# Shaping a helical minibinder against N-acetylglutamate synthase

This site on bacterial N-acetylglutamate synthase poses a problem of mixed chemistry. Its strands display acidic, basic, aromatic and small hydrophobic side chains close together, while a nearby loop offers an isoleucine amid polar backbone groups. A binder has to cover the greasy surfaces without stranding the polar groups, which need partners once they lose their water.

The target sequence is: MDGKRMNVPITGSSGQSNADTVFHFHQEGSTVTAHYAGGTVVHGYLVGLLHGDQLEFRYAQLDTNGKLYGGHSVCELEMTSSGRIRMYEHFEWDSQEGSGTNVFEELPAESADEA

The starting design, a 65-residue minibinder, is: LSRLLRRFIRENAPVFAEMKRRIRDPGELYRVMYRFARFVLRRQYGPNLARRRAVRFTDAVLAAQ

Predicted complex (target, then binder):
């Protein structure tokens, strides 16, 4: 996952992330971190462990009203036919009641102007 | 439709609507719906049963249009 950018184009009604929320992933061994922002999320950070195609992580994030949220997630990764990563996430809030499922997609390579 | 299937469809309806809206290729739509269903059901039934049920649930979700 190191250096990958992902967004959340497919989401249910319970989460805050969407296609405008861009995650910047870093990976060192089995350790995965990311920071993210976009949509109603101003600042978000996650830290987790990747074992095979299974990612588990904890996250904290601020919304556009300055309200603090946190939770934990378990994910399954797949390699798509285009060679990009798709990630299926089950999240559970710790800061409030609720859970849901999201699908993350790896963003395409940068435009020719930004190579 | 079984009670479990109807609950699955109801609880995940927003996700399925978003998939149908965003994924134009029917083959890719089926594959993503299947993997999503398998992922959700795996938490409830374990991996073997989830794989078998995901096919049935995906077919039902697509037929419900």
């Amino acid at each position: 996952m190191d250096g990958k950018r992902m967004n959340v184009p497919i989401t249910g009604s319970s989460g805050q992330s969407n296609a405008d929320t861009v995650f910047h992933f870093h990976q060192e061994g089995s350790t995965v971190t990311a920071h993210y922002a976009g949509g109603t999320v101003v600042h978000g950070y996650l830290v987790g462990l990747l074992h095979g195609d299974q990612l588990e992580f904890r996250y904290a994030q601020l919304d556009t009203n300055g309200k603090l949220y946190g939770g934990h997630s378990v994910c399954e990764l797949e390699m798509t036919s285009s060679g990009r990563i798709r990630m299926y996430e089950h999240f559970e809030w710790d800061s409030q009641e609720g859970s849901g499922t999201n699908v993350f997609e790896e963003l395409p390579a940068e435009s020719a102007d930004e190579a | 439709l079984s009670r479990l299937l109807r609950r699955f469809i109801r609880e995940n309806a927003p996700v399925f609507a978003e998939m149908k809206r965003r994924i134009r290729d029917p083959g890719e739509l089926y594959r993503v719906m299947y993997r999503f269903a398998r992922f959700v059901l795996r938490r409830q039934y374990g991996p073997n049963l989830a794989r078998r049920r995901a096919v049935r649930f995906t077919d039902a979700v697509l037929a419900a249009q």

Every structure and outcome here is computed rather than measured, with binding changes reflecting how a model rates each predicted interface. Each mutant is made from the running best and compared with it.

1. Q: Is the Glu18Tyr+Arg43Tyr mutant predicted to bind the target worse than the starting design? A: Yes, it is predicted to be worse. In the start, Glu18 on the binder's first helix rests against target Ile10. Arg43, on the second helix, lies against target His90, hydrogen bonds to it and forms a salt bridge with target Glu92. With both tyrosines present, the binder cannot be placed reliably, so there are no new contacts to interpret and neither mutation can be blamed alone. The start remains the running best.

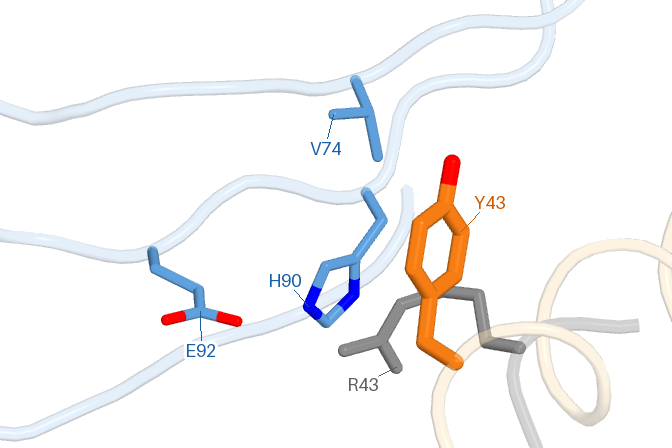
Arg43Tyr is shown near target Val74, His90 and Glu92, with the old side chain in gray, the new one in orange and target residues in blue. In every panel, a dashed line is a polar contact in that particular model; the text counts only contacts that most of the models share.

2. Q: Is the Glu18Gln mutant worth synthesizing if the goal is tighter binding? A: Yes, likely worth it, as the predicted gain is large. Glutamine keeps the contact with target Ile10 and adds hydrogen bonds to the backbone and side chain of target Thr11. It is nearly the same shape as glutamate, but its amide can donate hydrogen bonds where a carboxylate can only accept them, which probably explains the better match to this loop. Glu18Gln is carried forward.

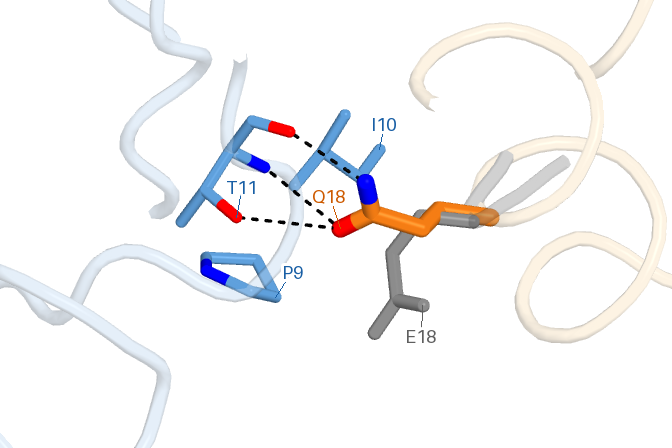
Glu18Gln is shown with target Pro9, Ile10 and Thr11.

3. Q: Is Arg43Gln+Phe57Val deleterious to predicted binding? A: No, the pair is modelled as advantageous. Gln43 still leans on target His90 but gives up the hydrogen bond to it and the salt bridge to target Glu92. Position 57, on the binder's third helix, has no stable target contact before or after. Elsewhere, binder Arg31 no longer sits close to the like-charged target Arg86. Relief of that repulsion may help, though the credit cannot be divided between the mutations. Both join the running best.

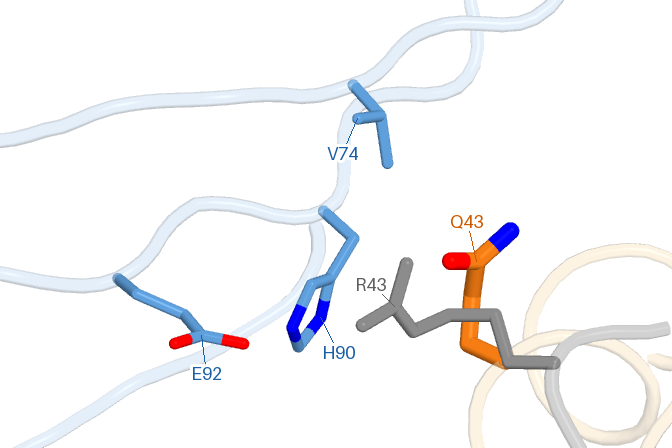
Arg43Gln is shown with target Val74, His90 and Glu92.

4. Q: Would Gln18Ala+Phe36Ile tighten or loosen the modelled grip on the target? A: Loosen it, by a large predicted margin. Ala18 still touches target Ile10 but cannot make the hydrogen bond to the target's Thr11 backbone. On the second helix, Phe36 spans target Tyr88, Thr101 and Val103, whereas the smaller, branched isoleucine misses Thr101. Either loss could matter, and neither mutation is kept.

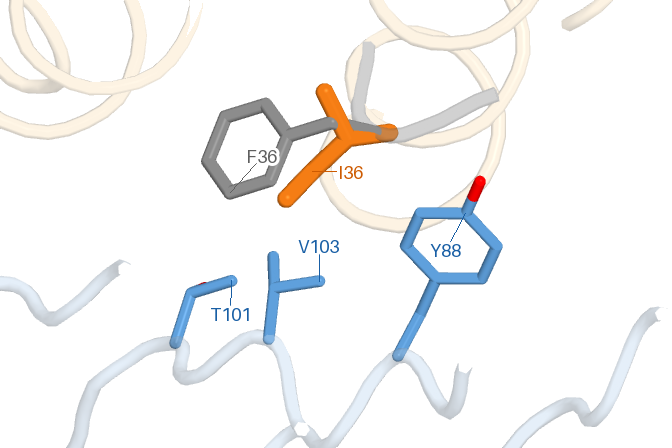
Phe36Ile is shown with target Tyr88, Thr101 and Val103.

5. Q: Would you expect Phe39Trp to destabilise the binder–target complex? A: Yes, it is predicted to be greatly destabilised. Phe39, on the second helix, nestles among target Cys75, Glu76, Tyr88, Glu89, His90 and Thr101. Tryptophan reaches target Gln54 and Val74 and hydrogen bonds to the Tyr88 backbone, but leaves Glu89, His90 and Thr101. The salt bridge from binder Arg42 to target Glu76 also disappears. The larger ring apparently cannot use the same seat, and the running best keeps Phe39.

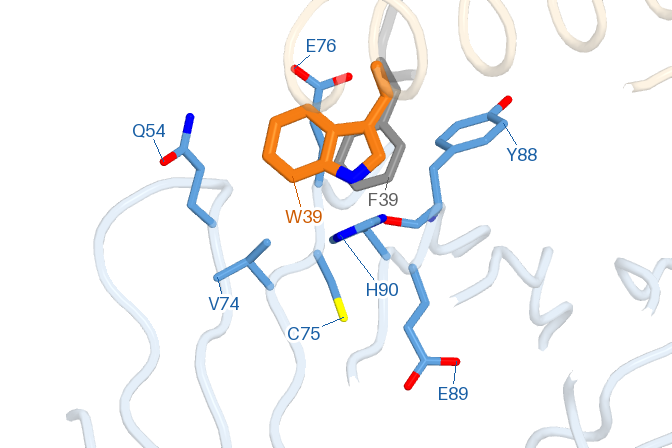
Phe39Trp is shown with target Gln54, Val74, Cys75, Glu76, Tyr88, Glu89 and His90.

6. Q: Is the Val32Tyr mutant predicted to bind worse than the running best? A: Yes, it is computed to be worse. Val32, on the second helix, contacts only target Arg86. Tyrosine extends to target Ile10, Tyr88, Val103 and Glu105 as well, hydrogen bonding to the last, and binder Val15 comes against Ile10. These added contacts do not explain the decline, although crowding by the large ring is a possibility. Val32 stays.

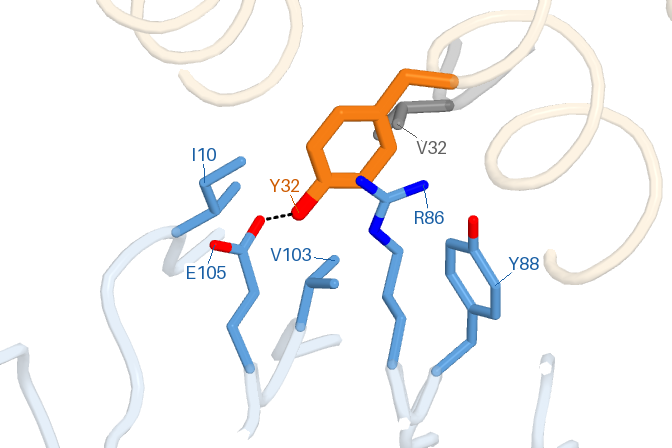
Val32Tyr is shown with target Ile10, Arg86, Tyr88, Val103 and Glu105.

7. Q: Is Val32Phe+Val40Ile worth making in pursuit of tighter binding? A: No, it is expected to bind worse. Phe32 adds contacts with target Ile10, Tyr88 and Val103, while Ile40, farther along the helix, touches target Thr101 just as valine does. However, binder Met19 loses target Ile10, and binder Glu28 loses its salt bridge to target Arg86. Taken with the tyrosine result, this suggests that a ring is too bulky for position 32, though Ile40 may contribute. Both mutations are dropped.

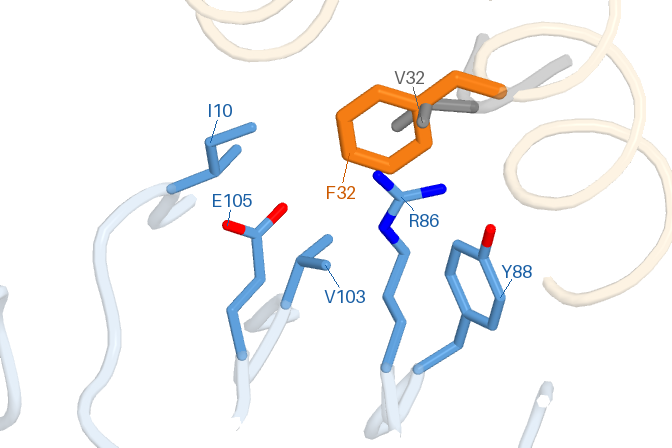
Val32Phe is shown with target Ile10, Arg86, Tyr88, Val103 and Glu105.

8. Q: Is Leu49Arg deleterious to predicted binding? A: No, it is modelled as roughly neutral. Position 49 lies in a binder loop, and neither side chain makes lasting contact with the target. That is probably why even a swap from hydrophobic to charged matters so little. The running best retains Leu49.

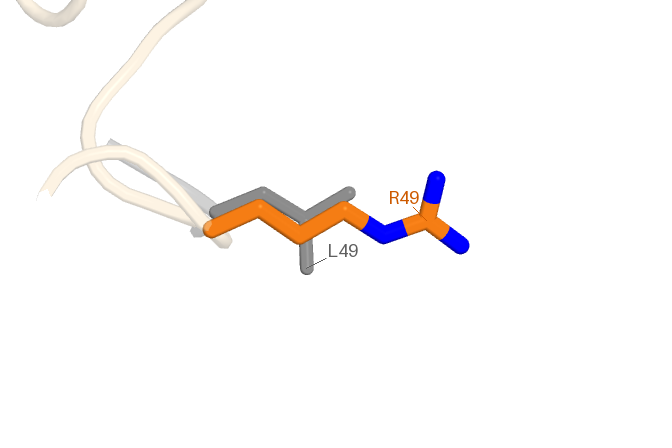
Leu49Arg is shown, with no target residue near enough to draw.

9. Q: Would Arg35Leu+Phe39Pro strengthen or weaken the predicted hold on the target? A: It is predicted to weaken it greatly. Arg35, on the second helix, forms salt bridges with target Glu76 and Glu78 and lies against target Tyr88. Leucine has no charge to offer, while proline removes the Phe39 ring and tends to break helices. The mutant yields no trustworthy bound arrangement, so these explanations rest on chemistry alone. Neither mutation is kept.

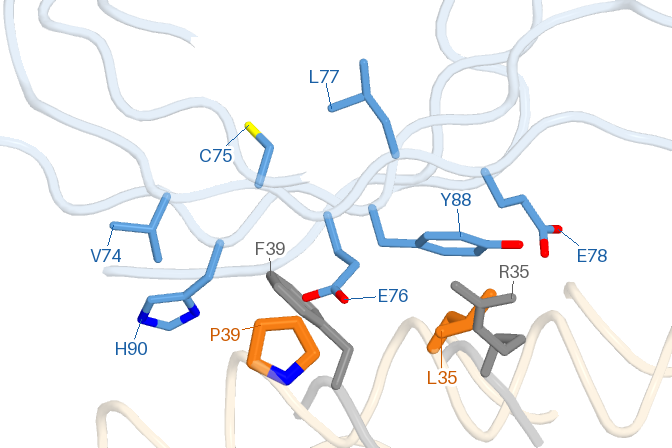
Arg35Leu+Phe39Pro is shown with target Val74, Cys75, Glu76, Leu77, Glu78, Tyr88 and His90.

10. Q: Would you expect Gln18Glu to destabilise the complex? A: Yes, and the predicted loss is large. Glutamate remains against target Ile10, but the hydrogen bond to the target's Thr11 backbone is gone. This reversal of mutant 2 supports the inference that the loop favors a neutral hydrogen bond donor over an acid of the same size. Gln18 stays.

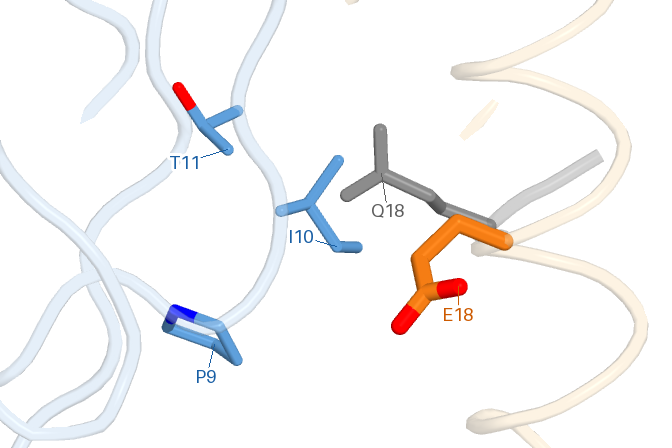
Gln18Glu is shown with target Pro9, Ile10 and Thr11.

11. Q: Is Arg22Pro+Arg38Gly expected to bind worse than the running best? A: Yes, far worse in the prediction. Arg22, on the first helix, normally rests on target Pro9, and Arg38, on the second, pairs with target Glu76. How the mutant would dock is uncertain. Proline and glycine both tend to destabilise helices, so damage to the fold may compound the loss of the arginines, but the effects cannot be separated. Both arginines are retained.

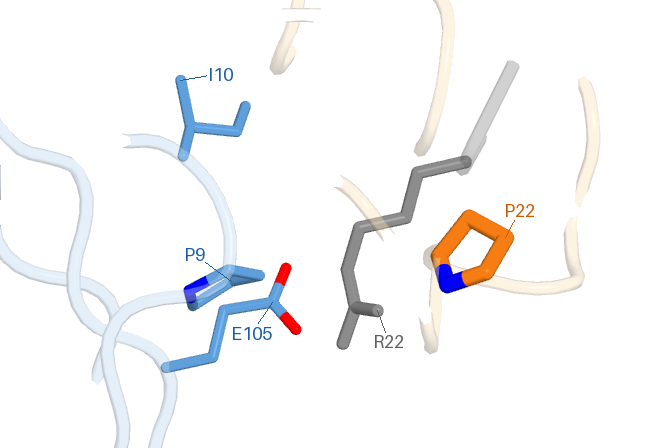
Arg22Pro is shown with target Pro9, Ile10 and Glu105.

12. Q: Does Arg31Asn+Phe39Trp merit synthesis if tighter binding is the aim? A: No, it is predicted to bind worse. In the running best, Arg31 on the second helix forms a salt bridge with target Glu78, which asparagine replaces with a hydrogen bond. Trp39 hydrogen bonds to the backbones of target Val74 and Tyr88 but again leaves target Glu89, His90 and Thr101, and binder Arg42 again loses target Glu76. The decline is milder than with Phe39Trp alone, so Asn31 may compensate in part. Neither mutation is carried forward.

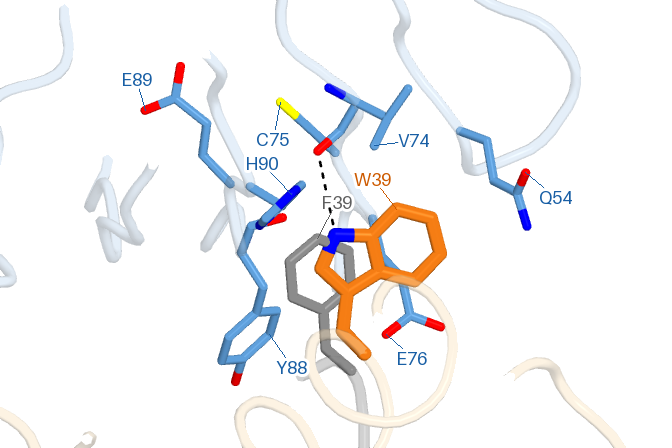
Phe39Trp is shown among target Gln54, Val74, Cys75, Glu76, Tyr88, Glu89 and His90.

13. Q: Is Gln18His+Phe39Asn deleterious to modelled binding? A: Yes, it is predicted to be severely deleterious. His18 stays on target Ile10 but hydrogen bonds to the backbone of target Pro9 instead of Thr11. The small, polar Asn39 only grazes target Glu76 and Tyr88. Binder Arg35 and Phe36 also lose their packing against target Glu78 and Tyr88, respectively, although binder Gln43 gains a hydrogen bond to target His90. Removing the ring plausibly loosens its neighbors, but His18 may share the blame. The running best is unchanged.

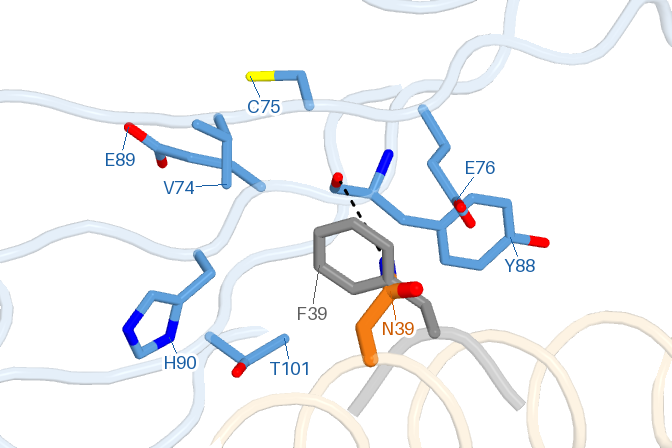
Phe39Asn is shown with target Val74, Cys75, Glu76, Tyr88, Glu89, His90 and Thr101.

14. Q: Would Leu5Ala tighten or loosen the computed grip? A: Loosen it, according to the prediction. Position 5, early in the first helix, has no persistent target contact with either side chain, yet binder Arg31 moves back near the like-charged target Arg86. The effect seems indirect, perhaps because leucine helps hold the binder's helices in position. Leu5 stays.

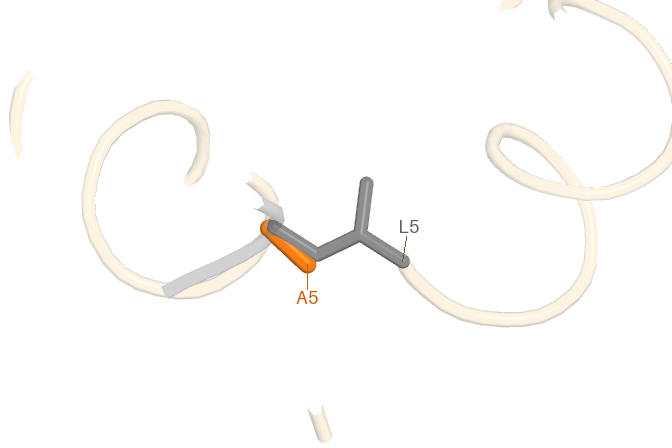
Leu5Ala is shown, with no target residue close enough to appear.

15. Q: Would you expect Arg35His to destabilise the complex? A: Yes, the modelled complex is destabilised. Histidine still lies against target Glu78 and Tyr88, but the salt bridges to target Glu76 and Glu78 vanish, as does the one from binder Arg42 to Glu76. Histidine is shorter and mostly uncharged at neutral pH, so this acidic patch probably rewards arginine's reach and charge. Arg35 is retained.

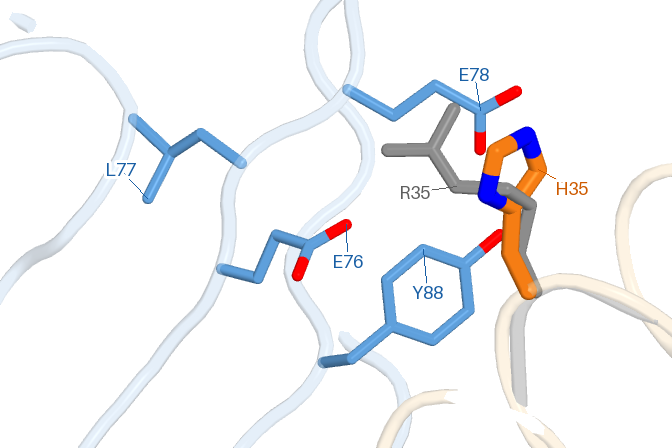
Arg35His is shown with target Glu76, Leu77, Glu78 and Tyr88.

16. Q: Is the Asn12His mutant predicted to bind worse than the running best? A: No, it is predicted to be better. Asn12, on the first helix, makes no consistent target contact, whereas histidine just brushes target Thr101. Binder Phe39 gains contact with target Val74, and binder Gln43 leaves target His90. So light a touch hardly explains the gain, which may come from a small resettling of the interface. Asn12His is carried forward.

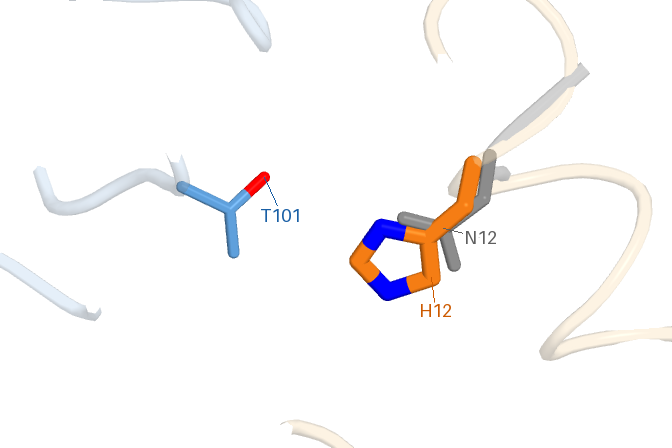
Asn12His is shown with target Thr101.

The best design overall is mutant 16, which carries Asn12His+Glu18Gln+Arg43Gln+Phe57Val. Its interface is modelled with confidence, and it is predicted to bind far better than the start.

Its sequence is: LSRLLRRFIREHAPVFAQMKRRIRDPGELYRVMYRFARFVLRQQYGPNLARRRAVRVTDAVLAAQ

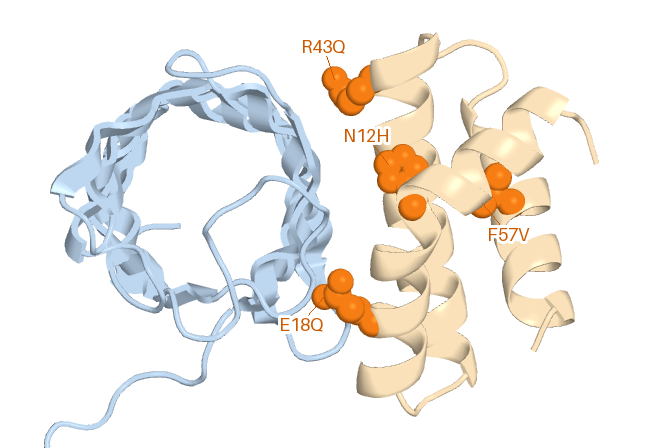
The whole final complex is shown with the target in pale blue, the binder in pale orange and the side chains that differ from the start as orange spheres.

What does this target want from a binder? At the target's loop, the predictions favor glutamine at binder position 18, where it covers target Ile10 and hydrogen bonds to the Thr11 backbone. Binder Met19 and Arg22 complete the packing around target Pro9 and Ile10.

On the strands, they favor phenylalanines at binder positions 36 and 39 around target Tyr88, with a compact valine at 32. Long, positive side chains suit the acidic patch: binder Arg35 bridges target Glu76 and Glu78, and binder Arg38 and Arg42 also pair with Glu76. Binder Glu28 supplies the opposite charge for target Arg86. Away from this core, the predictions favor Leu5, His12 and the Gln43 and Val57 pair in the binder.

They argue against an acid at binder position 18, an aromatic ring at 32, loss of charge at 35 and tryptophan at 39. Helical prolines and a small polar residue at 39 also look unfavorable, though these appear only in double mutants. Extra contacts alone do not ensure better predicted binding, especially when they displace existing packing or salt bridges.